Biochemist: The target is an RNA polymerase sigma-70 region 2 domain-containing protein from Planococcaceae, possibly just one domain of it: MTTDERLIIRLSNQEQQSLVDLYDRYSQLLWKISYRAVADDAICEQILRQVFQDVWARPHDFNIGKKLSILLVECCQSKIRLLTMQKSS

The starting binder is a nanobody, numbered sequentially along its chain: EVQLVESGGGLVQPGRSLTLSCAASGFTISSSAMGWYRQAPGKQRELVAAIGPYETIYADSVKGRFTISRDNAKNSIYLQMNSLRPEDTALYYCAAHLYSDTPEQYWGQGTQVTVSS

Modelled complex:
Amino acid sequence: MTTDERLIIRLSNQEQQSLVDLYDRYSQLLWKISYRAVADDAICEQILRQVFQDVWARPHDFNIGKKLSILLVECCQSKIRLLTMQKSS
Amino acid sequence: EVQLVESGGGLVQPGRSLTLSCAASGFTISSSAMGWYRQAPGKQRELVAAIGPYETIYADSVKGRFTISRDNAKNSIYLQMNSLRPEDTALYYCAAHLYSDTPEQYWGQGTQVTVSS
């Protein structure tokens, strides 16, 4: 069983340390993706907060037969796209 | 080739309803961010509503009156506009944002909505 598979099980059981472990594991990757798209620290912090809030609120959406890393990146990219549309107004 | 074609605009009386449609081609909308913008004469273009794979957002001026929706089978989005007001008069554009790593958006040609007695 991979580290990510164990993280998903722990998240589904609402173990608070699993969210900390997920953040430690993926925050730098997601920050890099967000900052490349939006060079603004406050906005990148908001994007990361929303991604991890979604995982905590709906862990089942991140256990759907894709790698966890792919699902986190997709979630991050979705939030970037919506924020970009919102800021274009 | 990415194309967005709006329809459903027209002249309506205040308090009435109208549904806008945007048909997309050249990409599958299910994983995209799409939305409606509007521009009134002499004003800047503003976001009205947007829909992504997981969430929707609305401008404060339209919350509770307008509803954005998506039909993946028809590769289209819609804007249901209820309780229309004269200040909703504008050219309404469909837009799409396909790539998170670029600011580039794709735009339709627009459909006119005029709310007047």

What does the site look like?

Structural biologist: It is mostly helical, centered on the target's Glu74 to Gln86 and the tail beyond. Nonpolar Ile80, Leu82 and Met85 lie there among polar and charged residues. All structures and binding changes here are computed, with no measurement to confirm them.

Biochemist: The first round puts glutamate in place of the nanobody's Ile51, in CDR2. What happens?

Structural biologist: It ranks worse than the start, which remains the working design. Neither has a reliable placement on the target, so contacts cannot tell us why.

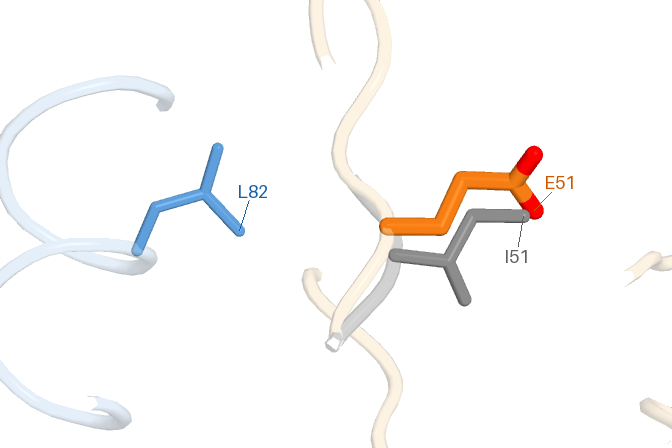
Glutamate in place of Ile51, with the old side chain gray, the new one orange and target Leu82 blue. The close-ups each come from a single predicted structure, whose polar contacts are dashed; the discussion ignores those that don't recur across predictions.

Biochemist: And leucine in place of Ala95, at the base of CDR3?

Structural biologist: Computed binding goes down. Leucine adds bulk, but with the docking still uncertain, I cannot say what it meets.

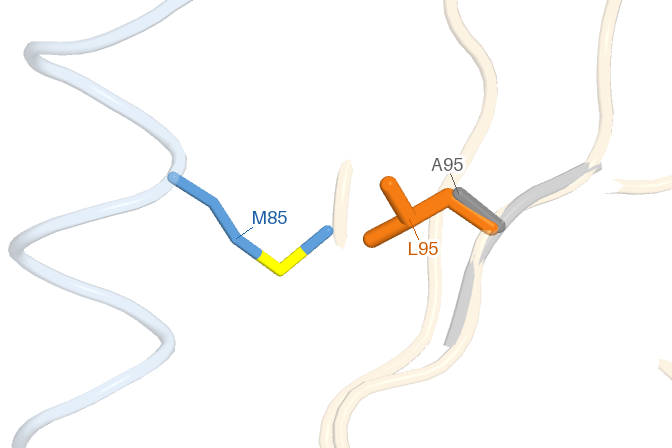
Leucine in place of Ala95, with target Met85 and the old binder laid onto the new pose.

Biochemist: What about tryptophan in place of Ala33, in CDR1?

Structural biologist: That is predicted to impair binding. The large ring may be hard to accommodate, though there is no dependable pose to check.

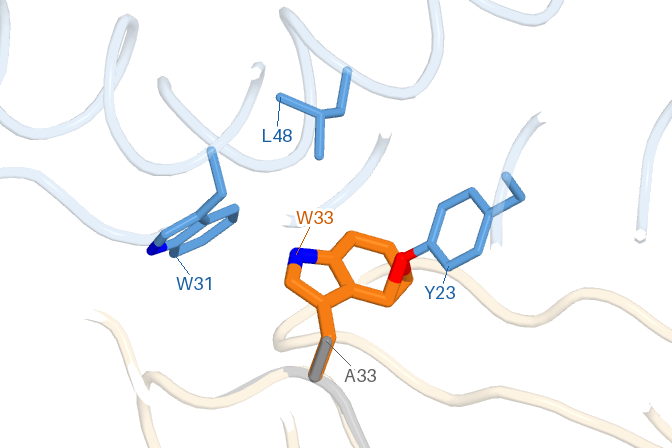
Tryptophan in place of Ala33, with target Tyr23, Trp31 and Leu48 and the old binder laid onto the new pose.

Biochemist: Back in CDR2, glutamate in place of Tyr54?

Structural biologist: It is inferior by the score. An aromatic ring gives way to a negative charge, but neither can be assigned a target partner.

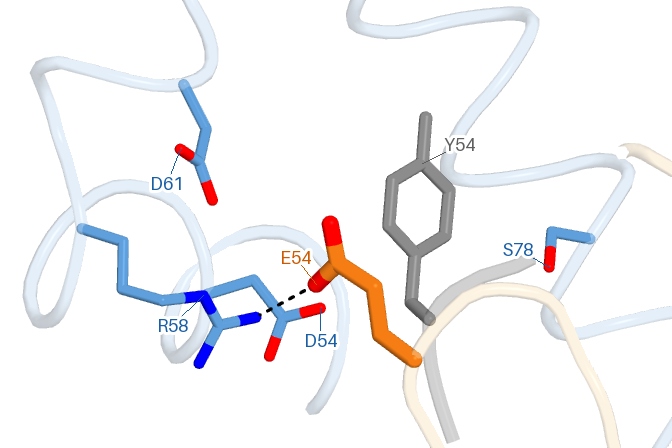
Glutamate in place of Tyr54, with target Asp54, Arg58, Asp61 and Ser78.

Biochemist: How does valine in place of Met34, in CDR1, fare?

Structural biologist: The ranking is essentially unchanged. The shorter, branched side chain leaves the pose unresolved, and methionine stays.

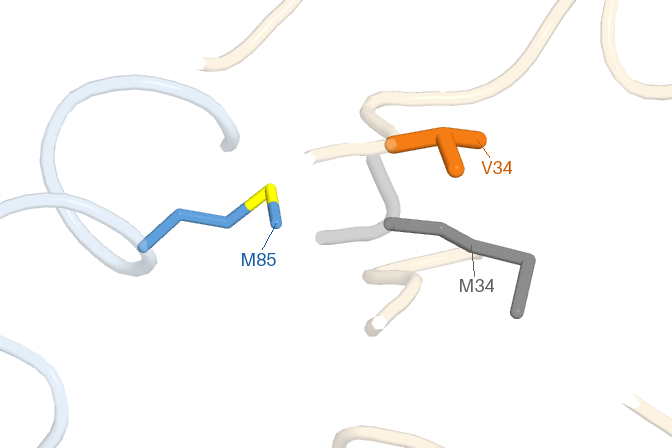
Valine in place of Met34, with target Met85.

Biochemist: Next is lysine in place of Gln105, in CDR3.

Structural biologist: This is predicted to improve binding, and it becomes the working design. The previously unsettled nanobody now has a credible pose, with Lys105 against the target's Met85. Lysine carries its charge at the end of a long hydrocarbon stem, which plausibly suits methionine.

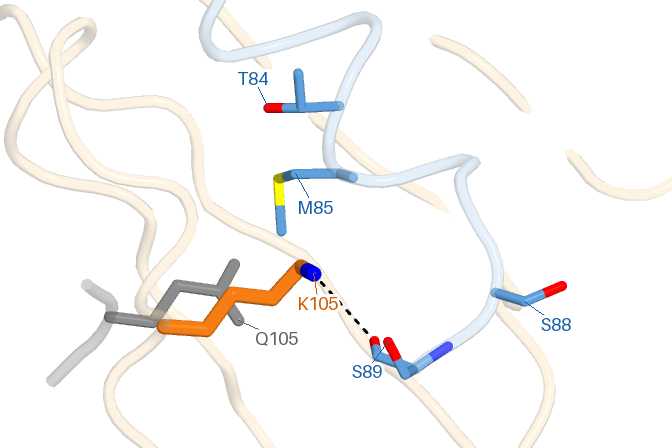
Lysine in place of Gln105, with target Thr84, Met85, Ser88 and Ser89.

Biochemist: What does lysine do in place of Ile57, in CDR2?

Structural biologist: It ranks worse. Ile57 rests on the target's Leu82 and Gln86, and with lysine the pose becomes uncertain again. That patch probably prefers a branched, nonpolar partner, and isoleucine stays.

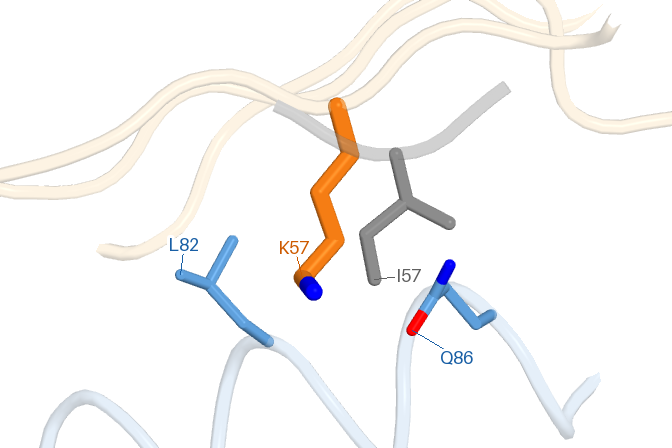
Lysine in place of Ile57, with target Leu82 and Gln86.

Biochemist: This round combines glutamine in place of Pro53 and valine in place of Tyr54, in CDR2, with tyrosine in place of Ser100, in CDR3.

Structural biologist: Computed binding goes up, and all three carry forward. Pro53 lies against target Ser78, which glutamine only grazes. Tyr54 leans on target Cys75, whereas valine just brushes target Arg58. Tyr100 keeps serine's partners, target Gln77 and Ile80, while the binder's His97 stops packing against target Thr84. The tyrosine ring may cover its patch more fully, but no substitution can be credited alone.

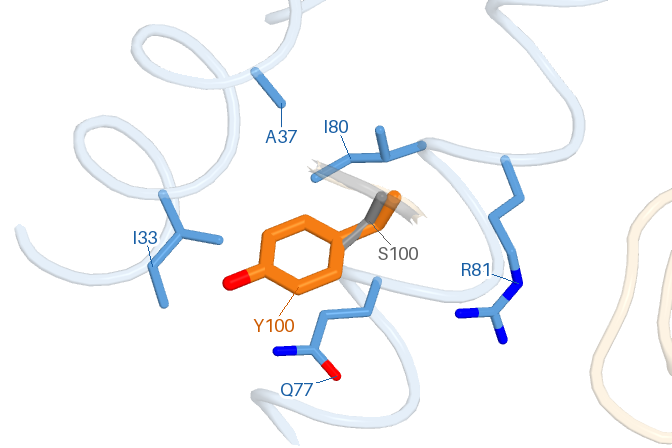
Tyrosine in place of Ser100, with target Ile33, Ala37, Gln77, Ile80 and Arg81.

Biochemist: Now threonine in place of Ser31 and asparagine in place of Ser32, in CDR1, plus asparagine in place of Tyr99, in CDR3?

Structural biologist: The set ranks worse. Position 31 keeps its backbone hydrogen bond to target Arg81, and position 32 its glancing contact. Position 99 loses its light touch on that arginine, while the binder's Leu98 gains a backbone hydrogen bond to it. These small shifts do not explain the decline.

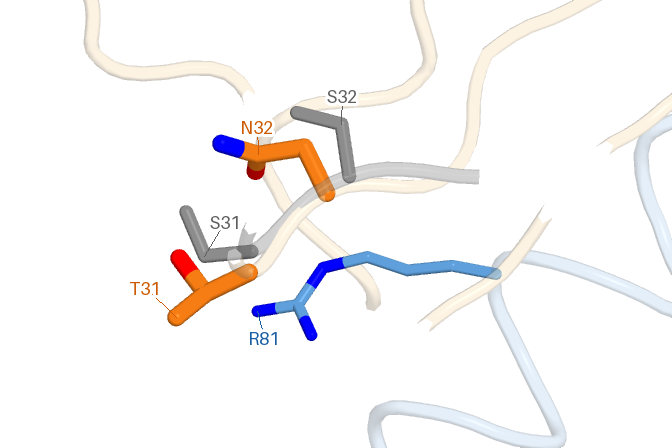
Threonine in place of Ser31 and asparagine in place of Ser32, with target Arg81.

Biochemist: What of tryptophan in place of Ala50, in CDR2, with glutamate in place of Leu98 and serine in place of Tyr100, in CDR3?

Structural biologist: Computed binding drops sharply, and no reliable pose remains. In the working design, Ala50 meets target Met85, Leu98 skims target Arg81, and Tyr100 covers target Gln77 and Ile80. Crowding, the new charge or the missing tyrosine ring could each contribute.

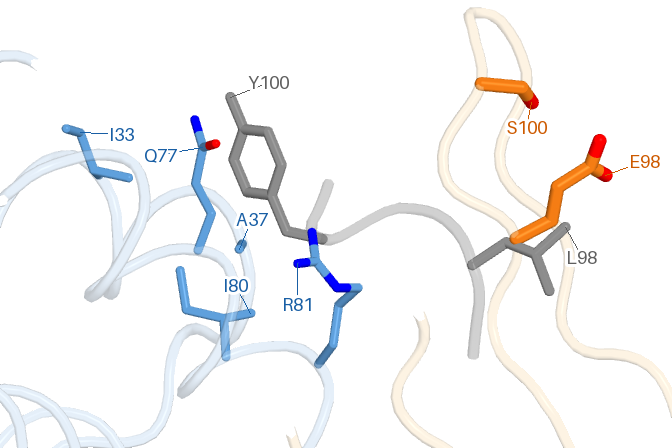
Serine in place of Tyr100 and glutamate in place of Leu98, laid onto the earlier pose, with target Gln77, Ile80 and Arg81.

Biochemist: And tryptophan in place of Ala33, on the current working design?

Structural biologist: It ranks far worse. Alanine's methyl group nestles against the target's Arg81, Leu82 and Met85, whereas the tryptophan variant has no convincing placement. There is probably too little room against the helix.

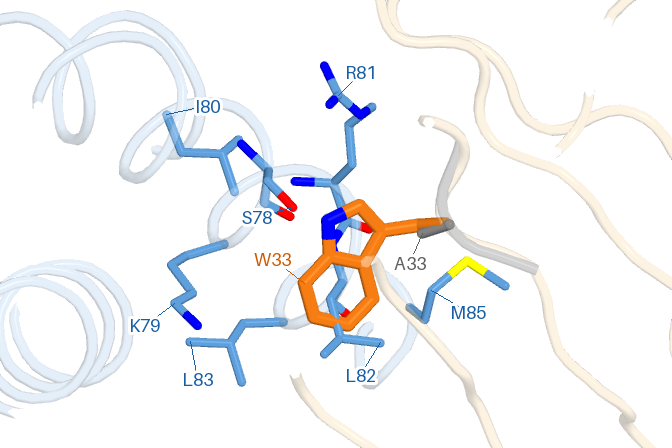
Tryptophan in place of Ala33, laid onto the earlier pose, with target Arg81, Leu82 and Met85.

Biochemist: Suppose tryptophan in place of Ala33 comes with tyrosine in place of both Ser31 and Lys105.

Structural biologist: That is far inferior by the score. The pose is no longer trustworthy, leaving no support for Ser31's backbone bond to target Arg81 or the packing that Ala33 and Lys105 provide. Tryptophan alone does severe damage, so the tyrosines cannot be judged.

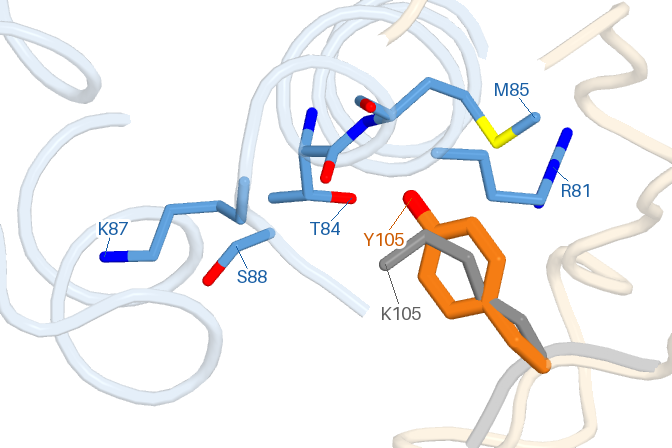
Tyrosine in place of Lys105, laid onto the earlier pose, with target Thr84, Met85 and Lys87.

Biochemist: What about valine in place of His97, in CDR3?

Structural biologist: Computed binding goes up greatly, and valine enters the working design. Histidine lies against target Arg81 and hydrogen-bonds to its backbone and to target Thr84. Valine instead packs against both residues and target Met85, suggesting that a compact nonpolar fit matters more here than those bonds.

The binder also adjusts elsewhere. Tyr37 gains a hydrogen bond to the backbone of target Lys87, Gln53 gains a backbone bond to target Ser78, and Ala95 reaches target Met85. Tyr37 and Ala50 stop packing against that methionine, as does Glu55 against target Lys79.

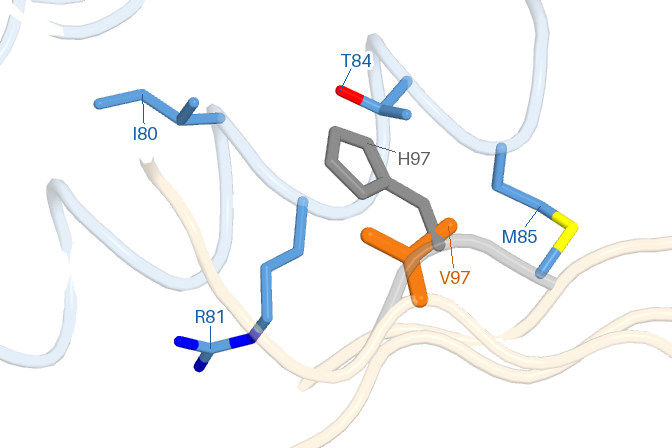
Valine in place of His97, with target Ile80, Arg81, Thr84 and Met85.

Biochemist: Further along CDR3, glutamine in place of Asp101?

Structural biologist: It is predicted to impair binding. Either side chain only grazes target Ala37, but the binder's neighboring Tyr100 loses its packing there. Aspartate, which stays, may help position that ring.

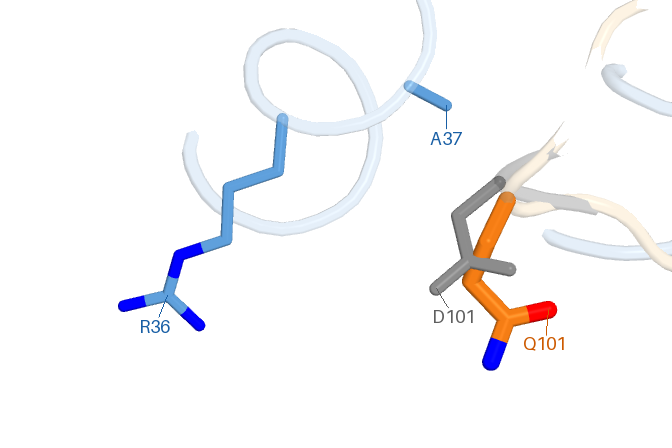
Glutamine in place of Asp101, with target Arg36 and Ala37.

Biochemist: This round stays in CDR3: methionine in place of Ala95, glutamine in place of Val97 and glutamate in place of Leu98.

Structural biologist: It ranks far worse, and the pose shifts. Position 95 still meets target Met85, but Gln97 retains only target Arg81 among valine's partners. Glu98 makes a backbone hydrogen bond to that arginine, which leucine merely brushes. The binder's Ser31 and Tyr37 each lose a hydrogen bond, and Ala33 leaves target Leu82. New packing against target Cys75, Gln77 and Lys79 apparently cannot compensate.

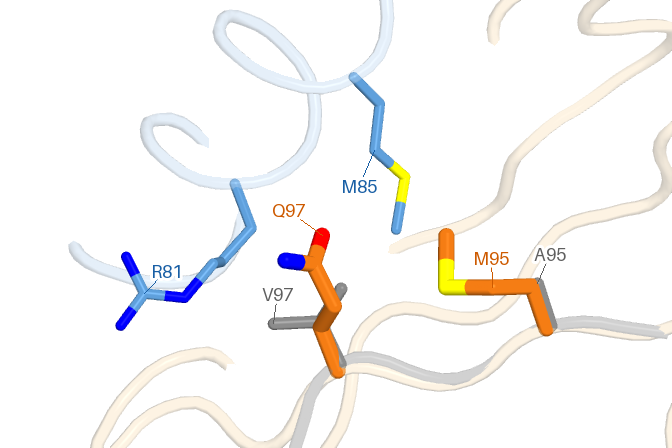
Glutamine in place of Val97 and methionine in place of Ala95, with target Arg81 and Met85 and the old binder laid onto the new pose.

Biochemist: How about serine in place of Gln53, lysine in place of Ile57 and tyrosine in place of Val97?

Structural biologist: Together they are predicted to impair binding severely. The docking becomes unreliable once Gln53, with its backbone bond to target Ser78, and two nonpolar contacts along the target helix are replaced. Lysine at 57 is already unfavorable alone, and tyrosine may be too large at 97.

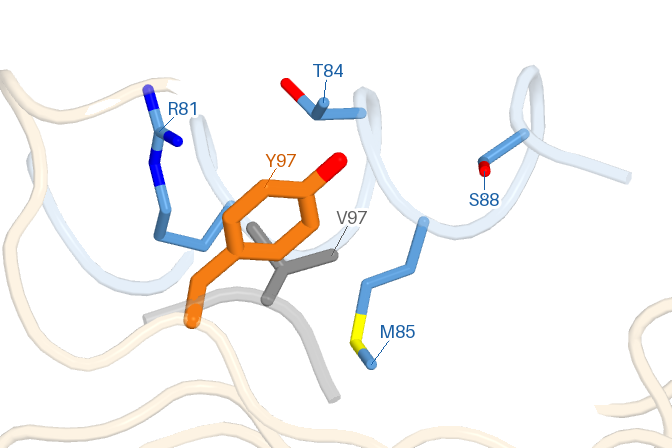
Tyrosine in place of Val97, with target Arg81, Thr84, Met85 and Ser88.

Biochemist: And leucine in place of Ala33, aspartate in place of Gln53 and isoleucine in place of Lys105?

Structural biologist: Computed binding falls steeply, with no settled pose. Lys105 by now hydrogen-bonds to the backbone of target Thr84 and Lys87, which an isoleucine side chain cannot do. Leucine may crowd target Arg81 and Leu82, and aspartate brings charge near target Ser78, but their effects cannot be separated.

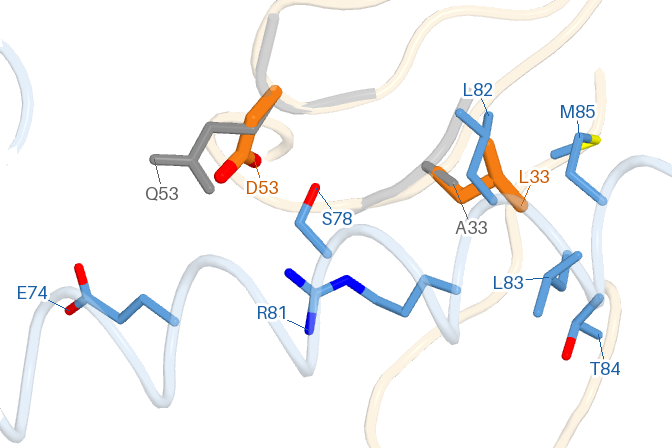
Leucine in place of Ala33 and aspartate in place of Gln53, laid onto the earlier pose, with target Ser78, Arg81 and Leu82.

Biochemist: What does methionine in place of Ala33 do alone?

Structural biologist: It ranks worse. It keeps alanine's contacts with target Arg81 and Leu82 and adds target Met85, while the binder's Leu98 gains a backbone bond to that arginine. However, Gln53 loses its bond to target Ser78, Glu55 its packing against target Leu82, and Lys105 its bond to target Thr84. Even flexible bulk seems to unsettle the surrounding interface.

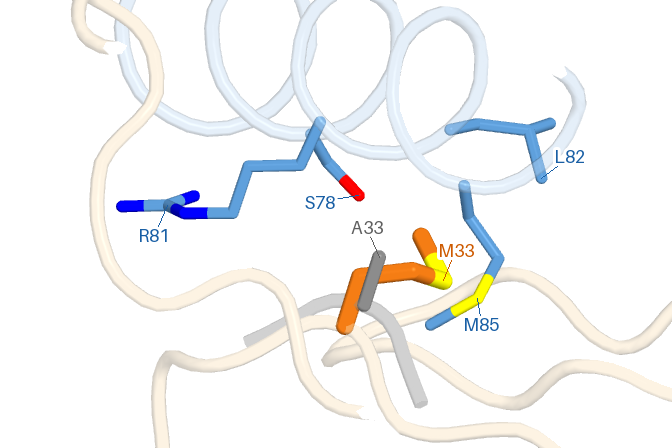
Methionine in place of Ala33, with target Ser78, Arg81, Leu82 and Met85.

Biochemist: And glutamine in place of Val97, by itself?

Structural biologist: It is far inferior by the score. Glutamine still meets target Arg81 and Met85 and, like histidine, hydrogen-bonds to target Thr84. The binder's Tyr37 and Glu55 regain their earlier packing, but Tyr37 and Lys105 lose their bonds to the backbone of target Lys87, and Ala95 leaves target Met85. Valine probably lets this region seat more closely.

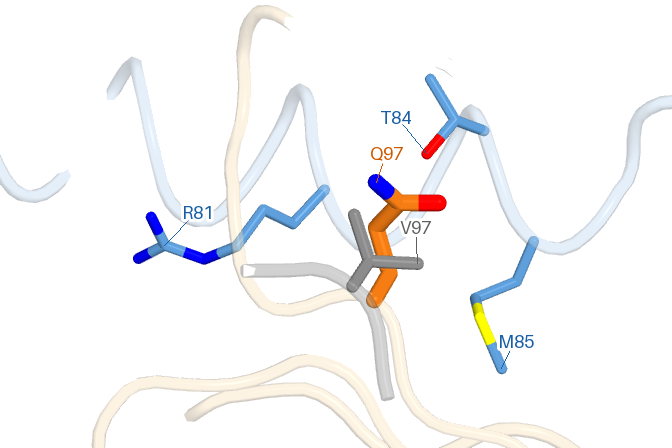
Glutamine in place of Val97, with target Arg81, Thr84 and Met85.

Biochemist: Which design comes out best overall?

Structural biologist: The one carrying Gln53, Val54, Val97, Tyr100 and Lys105, which ranks far better than the start and has a confidently predicted interface: EVQLVESGGGLVQPGRSLTLSCAASGFTISSSAMGWYRQAPGKQRELVAAIGQVETIYADSVKGRFTISRDNAKNSIYLQMNSLRPEDTALYYCAAVLYYDTPEKYWGQGTQVTVSS

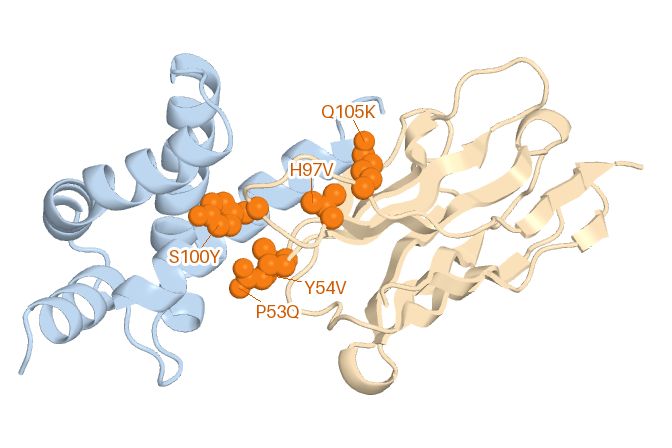
The final complex, with the target pale blue, the binder pale orange and side chains that differ from the start as orange spheres.

Biochemist: So what does this target want from a binder?

Structural biologist: The predictions favor compact nonpolar side chains along the target helix: Val97 against its Arg81, Thr84 and Met85, Ala33 against its Arg81 and Leu82, Ala95 against its Met85, and Ile57 against its Leu82 and Gln86. Framework Leu47 also meets target Gln86.

Around that core, they favor hydrogen-bond donors, Lys105 and framework Tyr37, for the target's backbone where the helix ends. The binder's Tyr100 offers an aromatic ring to target Ile33, Ala37, Gln77 and Ile80, though its contribution is never isolated. Ser31 and Gln53 supply backbone hydrogen bonds, and Glu55 forms a salt bridge with target Lys79 despite lying near target Asp54.

In the binder, the predictions argue against bulk at 33, lysine at 57, glutamine at 101 and larger polar residues at 97, even ones that add a hydrogen bond of their own.